The target is a bacterial SnoaL-like domain protein.

Target sequence: MTPDDFMRRYEAATNAHDLAGTLELIAEDAVYLFSDRTSHIGKPAIKNALAANFASIRNETYAISGLRWLAASEAVAVCIYEFRWSGEINGEAASGSGRGTSVLRRDDGHWLVAHEHLSSGGLE

Starting binder sequence: SIKELMKMSSEDLLKIFKYMKRKKVKSKAAKKKFRDILRILRHRASGRGGQVLAAKVMKILKAR

The two are predicted to dock like this:
């Protein structure tokens, strides 16, 4: 599995709101920084944050685009990308976008997310 | 100032935003502060990790 294939798998799992499947792709010591200025350190905290976000939006469509690799080795890979989402929040249409940085680490032959930093598209 | 507002946590901004919505602020200065807070909250909420915040902002905007 290449880092590209891993990011596609991660995109698919989170797009499906597959919490268990998404968590299998995340390192135990991972750190997630979300655009709402919250920090989620360690897999249990990340699980709670993902569950809350998945529960907040119905019929979500999530897509990653513009994937660029800043570094890639057999042990570590770092990418940046843009994302967009749309769906329903509180019964009304909602959408958003932003940029992401993901750090992948290969543990025992498996790629895992070690870090995810998400920003919003800004007040542009 | 918006610079000072941008240093505040989303939780604190939400509290002020909800209060100002309920009071239906009317002064020019208060209306500007209300719009600045909304702008900051929408910016923070537009990322995928911000969907919980987005839900909270939308709920406040719909309240009487």
């Amino acid at each position: 599995m290449t880092p590209d294939d891993f990011m596609r798998r991660y995109e698919a799992a989170t797009n499906a709101h597959d919490l268990a499947g998404t968590l299998e792709l995340i390192a135990e010591d991972a750190v997630y920084l979300f655009s709402d200025r919250t920090s989620h350190i360690g897999k249990p905290a990340i699980k709670n944050a993902l569950a809350a976000n998945f529960a907040s939006i119905r019929n979500e469509t999530y897509a990653i685009s513009g994937l660029r690799w800043l570094a890639a080795s057999e042990a570590v890979a770092v990418c940046i990308y843009e994302f967009r989402w749309s769906g329903e929040i509180n019964g009304e249409a909602a959408s958003g976008s932003g940029r992401g940085t993901s750090v992948l680490r290969r543990d025992d032959g498996h790629w895992l997310v070690a870090h995810e930093h998400l920003s919003s598209g800004g007040l542009e | 100032s918006i610079k000072e507002l941008m240093k505040m946590s989303s939780e604190d901004l939400l509290k002020i935003f909800k209060y100002m919505k309920r009071k239906k602020v009317k002064s020019k200065a208060a209306k500007k502060k209300f719009r600045d807070i909304l702008r900051i909250l929408r910016h923070r909420a537009s990322g995928r990790g911000g969907q919980v915040l987005a839900a909270k902002v939308m709920k406040i905007l719909k309240a009487r």

All structures and binding effects here are computed, and however plausible, none has been measured.

The first candidate carries L53->Y in binder helix 4, where the leucine rests against target D36. The result is a large predicted loss, and the binder can no longer be placed reliably. The aromatic ring may be too bulky for this spot.

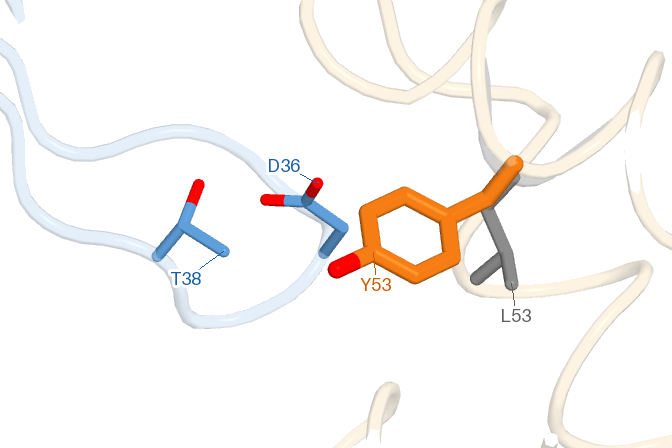
L53->Y near target D36 and T38, with the old side chain gray, the new one orange and target residues blue. Here and below, any dashes link polar atoms that lie close in one sampled model; the text counts only contacts that most of the models share.

R48->V changes the loop between binder helices 3 and 4. The arginine hydrogen-bonds to target T14, forms a salt bridge with E60 and lies against Y62, F83 and W85. Predicted affinity is far lower, with no dependable pose. Valine presumably lacks both the reach and the charge for this pocket.

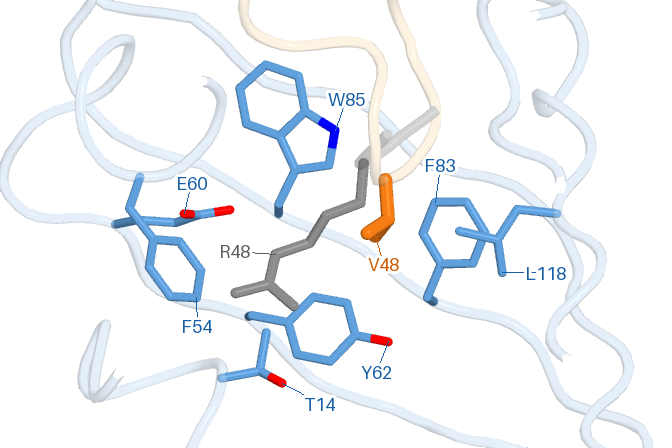
R48->V among target T14, E60, Y62, F83 and W85.

Next come S46->V in helix 3 and V52->L and A55->R in helix 4. In the parent, S46 makes backbone hydrogen bonds to target W85 and S97, V52 touches target A52 and N53, and the A55 backbone bonds to target N90. This candidate is predicted to bind much worse. Its placement is uncertain, and no single substitution can be blamed.

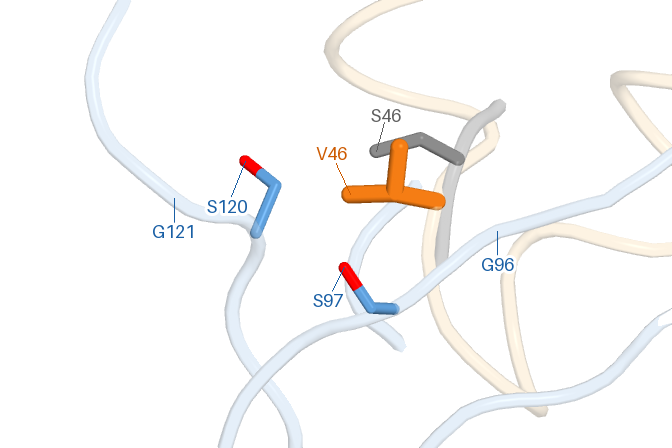
S46->V beside target G96, S97 and S120.

R48->K keeps a positive charge on the loop residue that pairs with target E60. A large predicted loss follows, without a settled binding mode. Charge alone seems insufficient: lysine lacks the flat guanidinium group that can donate several hydrogen bonds while lying against aromatic rings.

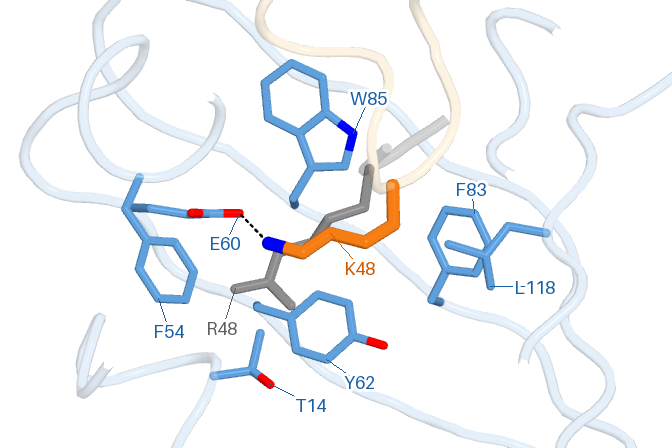
R48->K among target T14, E60, Y62, F83 and W85.

R48->Y puts a ring where the arginine meets target Y62, F83 and W85. The candidate is expected to be a weaker binder, though the drop is smaller than with valine or lysine. Its pose is also unreliable. A flat side chain may partly suit the aromatic surroundings, but tyrosine cannot supply the salt bridge.

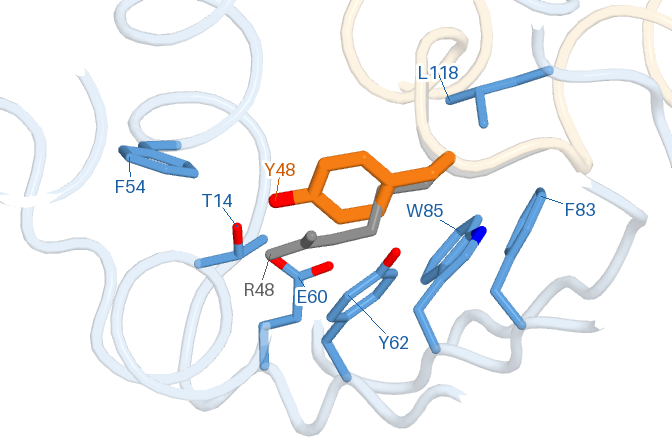
R48->Y among target T14, E60, Y62, F83 and W85.

Another candidate combines G47->A in the loop with V52->I, A54->Y and M58->Q in helix 4. On the target, the G47 backbone bonds to S35, V52 touches A52 and N53, A54 grazes I89 and M58 leans on I89. Predicted affinity is essentially unchanged, so the parent stays. Binder A47 now touches target F83, I52 keeps target A52, Y54 covers W85, I89 and A94, and Q58 hydrogen-bonds to I89 and N90. These additions may be offset by losing the position 47 bond to S35 and some R48 packing against E60.

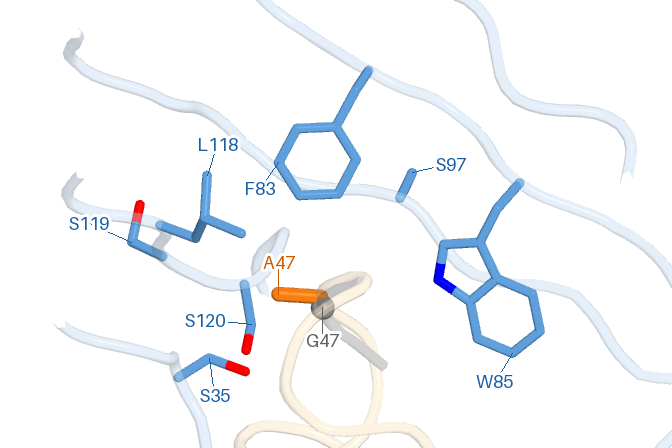
G47->A near target S35, F83, W85 and L118.

S10->K in helix 2 is tried with S46->N and R48->Y. S10 hydrogen-bonds to the backbone of target D36, S46 to W85 and S97, and R48 bridges T14 and E60. The candidate is predicted to bind worse and has no clear docking position. R48->Y alone behaves similarly, so the other substitutions reveal little.

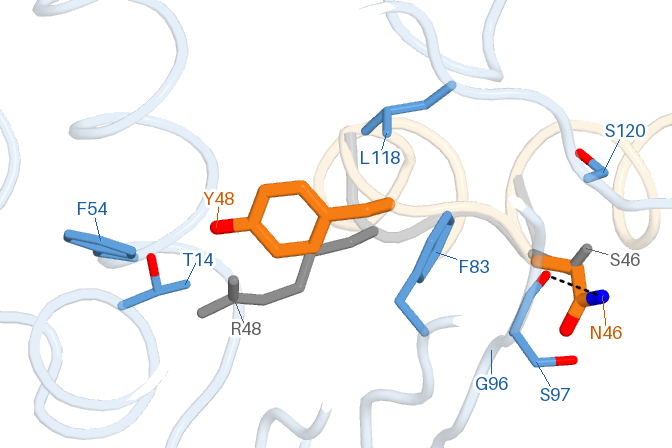
R48->Y and S46->N with target T14, F83, S97 and S120.

S10->H, R48->K and L53->I alter the binder's serine and leucine contacts with target D36, along with its salt bridge to E60. Predicted affinity falls sharply, and the pose is unresolved. The lysine could account for this by itself.

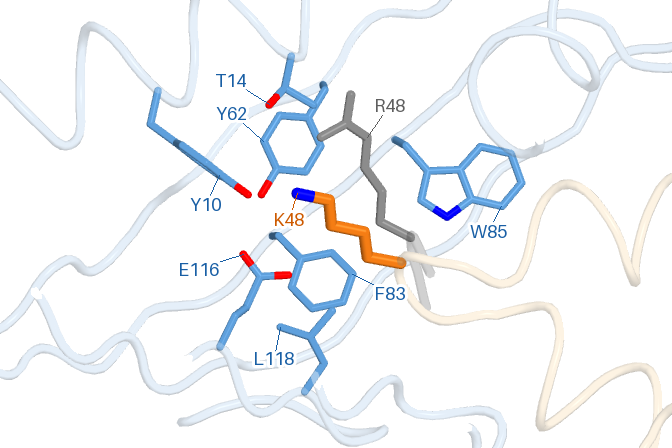
R48->K near target Y10, T14, Y62, F83 and E116.

G50->A adds a methyl group to a loop residue that only brushes target S35, D36 and N53. This gives a predicted gain, and the candidate becomes the parent. A50 sits against target D36, the binder's G49 backbone gains a hydrogen bond to N53, and M58 reaches A94. The methyl probably fills a small gap and may also steady the loop.

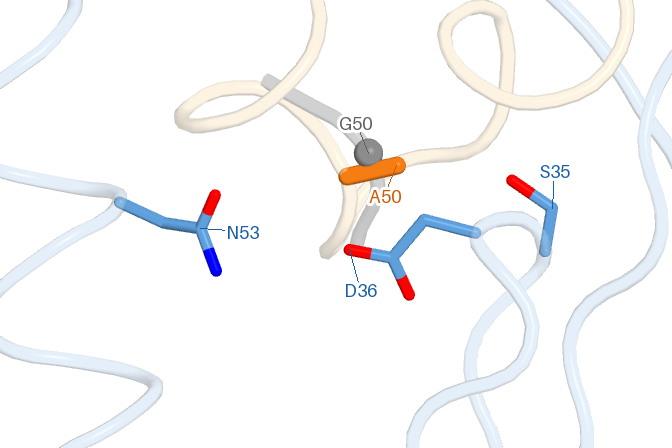
G50->A beside target S35, D36 and N53.

K7->L in helix 1 is combined with R44->E and S46->D in helix 3 and R48->K. K7 skims target R37, while R44 lies against it and makes backbone bonds to S35 and D36. S46 bonds to target W85, S97 and S120, and R48 occupies its pocket. The candidate is expected to be a far weaker binder, with no trustworthy pose. Any effect of the new acids is masked by the loss of R48.

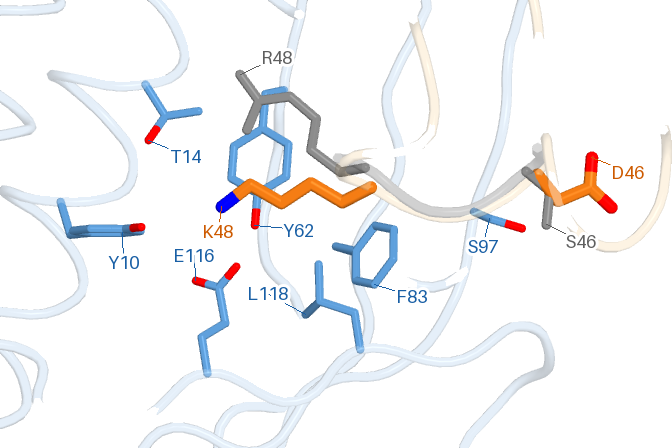
R48->K and S46->D with target T14, Y62, F83 and S97.

The next set is S10->T, R39->T and R44->I in helix 3, and K59->R in helix 4. S10 bonds to target D36, R39 has no lasting contact, R44 engages S35, D36 and R37, and K59 grazes N90. The predicted loss is large. T10 now bonds to target R37, and I44 touches D36 and R37 without the former backbone bonds. Binder R48 shifts toward S35 and L118, losing contacts with T14 and E60, which suggests that changes elsewhere can unseat it.

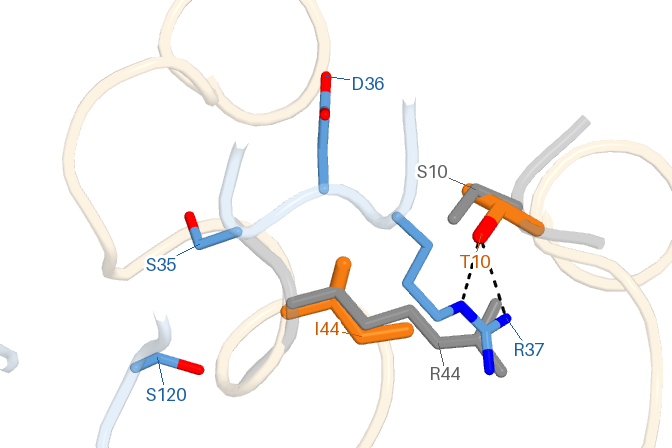
R44->I and S10->T near target S35, D36 and R37.

R48->M offers a long, uncharged side chain in place of the arginine held by target T14 and E60. It is predicted to bind far worse, and its position on the target is uncertain. Length and hydrophobic contact apparently cannot replace the polar bonds.

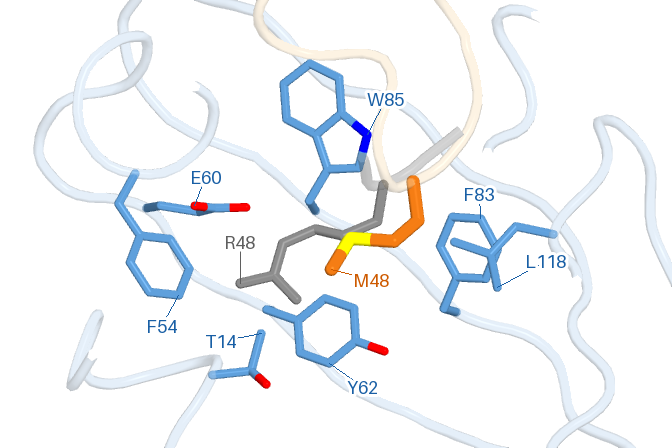
R48->M among target T14, E60, Y62, F83 and W85.

H43->I in helix 3 accompanies R44->E and R48->K. H43 touches target S120 and makes a backbone bond to it, R44 lies along S35 to R37, and R48 pairs with E60. Predicted affinity is much lower, and no reliable complex emerges. With the lysine present, the helix 3 substitutions cannot be judged.

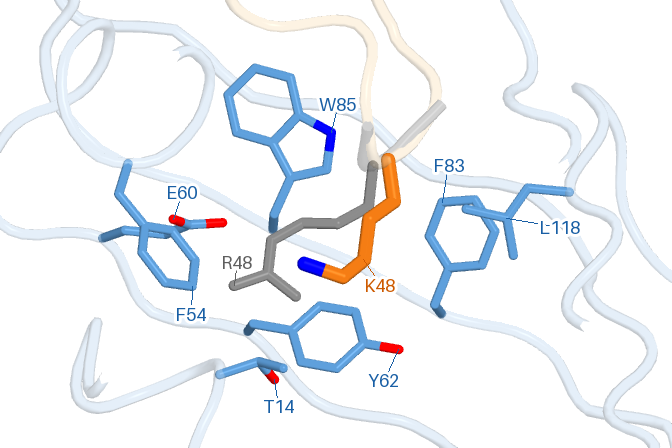
R48->K surrounded by target T14, E60, F83 and W85.

M6->Q in helix 1 joins Q51->H and M58->I in helix 4. On the target, the M6 backbone bonds to R37, Q51 bonds to N53 and E60 while touching I57 and W85, and M58 contacts I89, E92 and A94. The candidate is expected to be a stronger binder and replaces the parent. Q6 and H51 keep their predecessors' contacts, I58 keeps I89 and E92, and a backbone bond to target N53 moves from binder V52 to A50. The histidine ring may fit better against I57 and W85, but the contacts do not single out a cause.

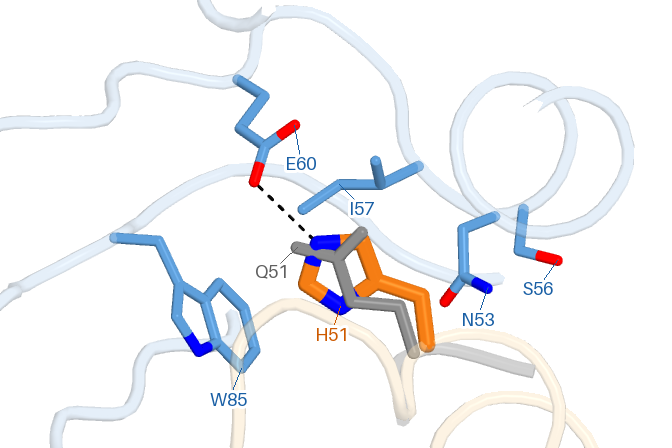
Q51->H with target N53, I57, E60 and W85.

S10->Y, R48->N, A54->M and I58->Y come together. The old residues respectively bond to target D36, bridge T14 and E60, graze I89, and touch I89 and E92. There is a large predicted loss and no well-defined pose. Short, neutral asparagine at position 48 is the likeliest cause, though it is not tested alone.

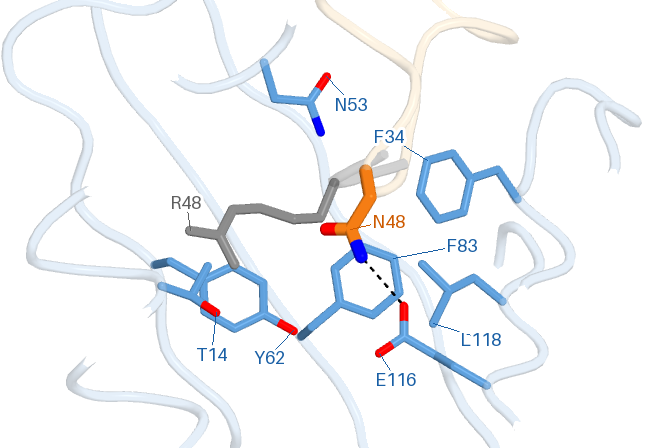
R48->N near target T14, F34, Y62 and F83.

K7->S, R44->T, S46->F and I58->N change residues that respectively skim target R37, run along S35 to R37, bond to W85, S97 and S120, and touch I89 and E92. The candidate is predicted to bind much worse and cannot be placed with confidence. Phenylalanine may crowd the close approach to the target's strand, but the other substitutions could contribute.

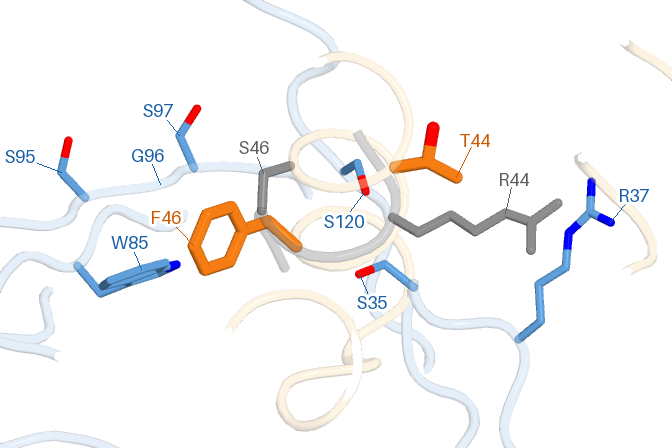
S46->F and R44->T, overlaid on the parent's pose, near target S35, R37, W85, S97 and S120.

G49->A adds a methyl to the loop glycine whose backbone bonds to target N53. Predicted affinity drops steeply. A49 keeps that bond and touches target F34, while binder H51 reaches I89 and V52 regains its bond to N53, but R44 loses its backbone pairing with D36. The loop may need glycine's small size or backbone freedom here, despite the added contacts.

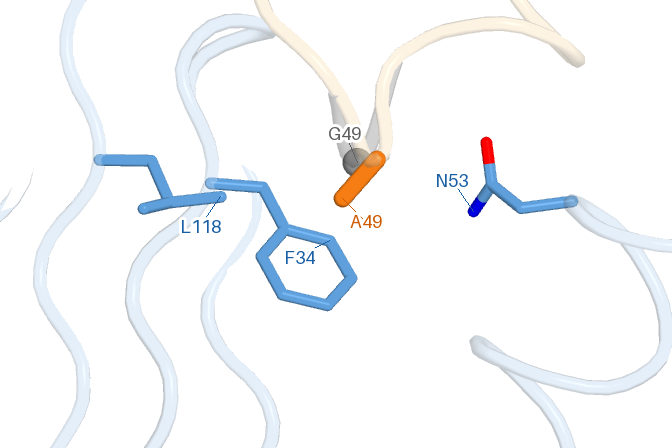
G49->A near target F34, N53 and L118.

D36->S and I40->V in binder helix 3 are combined with A54->M and K62->Q in helix 4. The first two positions have no persistent target contact, A54 grazes target I89, and K62 bonds to the N90 backbone and forms a salt bridge with E92. The outcome is a predicted gain, making this the parent. M54 lies against target W85 and I89, Q62 hydrogen-bonds to N90 and E92, and binder S10 loses its bond to target D36. Better cover of the hydrophobic patch is a plausible reason, though no substitution is isolated.

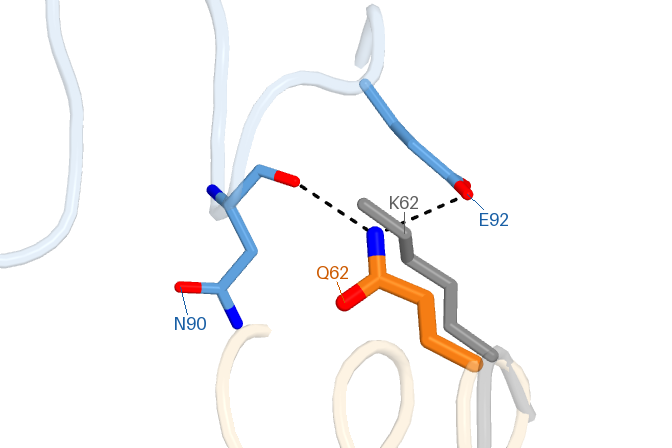
K62->Q beside target N90 and E92.

R44->Q removes a positive charge from the helix 3 residue that rests on target R37, itself positive, and bonds to S35 and D36. The candidate is predicted to bind worse. Q44 keeps the backbone bonds but loses contact with R37, suggesting that this packing outweighs the repulsion.

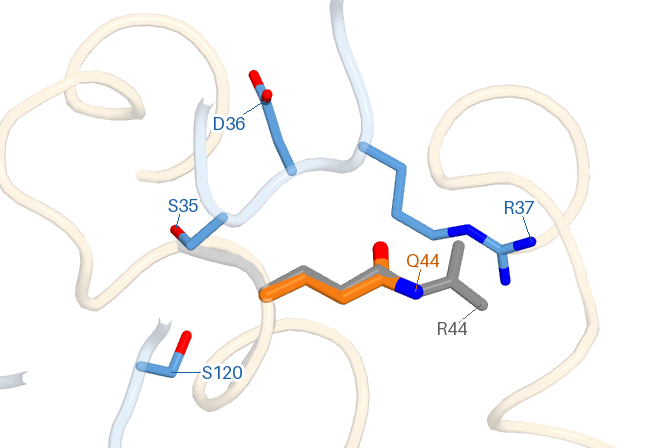
R44->Q near target S35, D36 and R37.

The best design is therefore the parent carrying M6->Q, D36->S, I40->V, G50->A, Q51->H, A54->M, M58->I and K62->Q. Its modelled interface is confident, and its predicted affinity is far higher than that of the starting binder.

Final binder sequence: SIKELQKMSSEDLLKIFKYMKRKKVKSKAAKKKFRSILRVLRHRASGRGAHVLMAKVIKILQAR

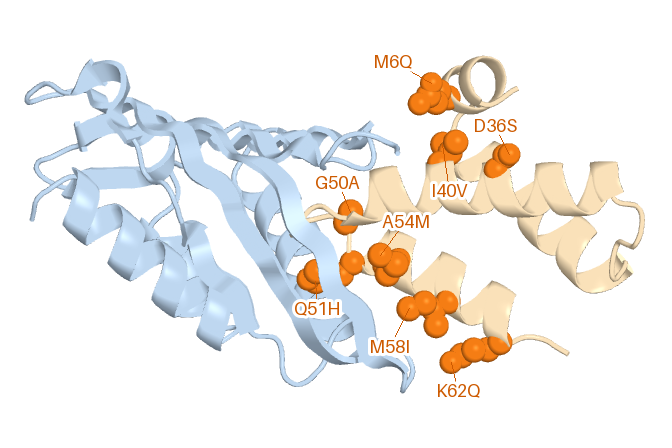
The final complex, with the target pale blue, the binder pale orange and side chains that differ from the start as orange spheres.

Above all, the predictions favor arginine at binder position 48, bonded to target T14 and E60 and flanked by Y62 and F83. Valine, lysine, tyrosine and methionine each give a predicted loss there. The surrounding loop does best with glycine at 49 and alanine at 50, allowing backbone bonds to target N53. In helix 3, arginine at 44 is preferred to glutamine despite the nearby target R37. H43 and S46 hold target S120, W85 and S97 largely through backbone bonds, and their replacements appear only in combinations with lower predicted affinity.

In helix 4, the favored design has histidine at 51 reaching target E60, leucine at 53 against D36, hydrophobic residues at 54 and 58 over the W85 and I89 patch, and a hydrogen-bond donor at 62 for N90 and E92. The choices at 51, 54, 58 and 62 rest on combined substitutions and are less certain. The predictions argue against tyrosine at 53, a methyl at 49, and extra contacts that come at the expense of R48 or the backbone bonds to target S35 and D36.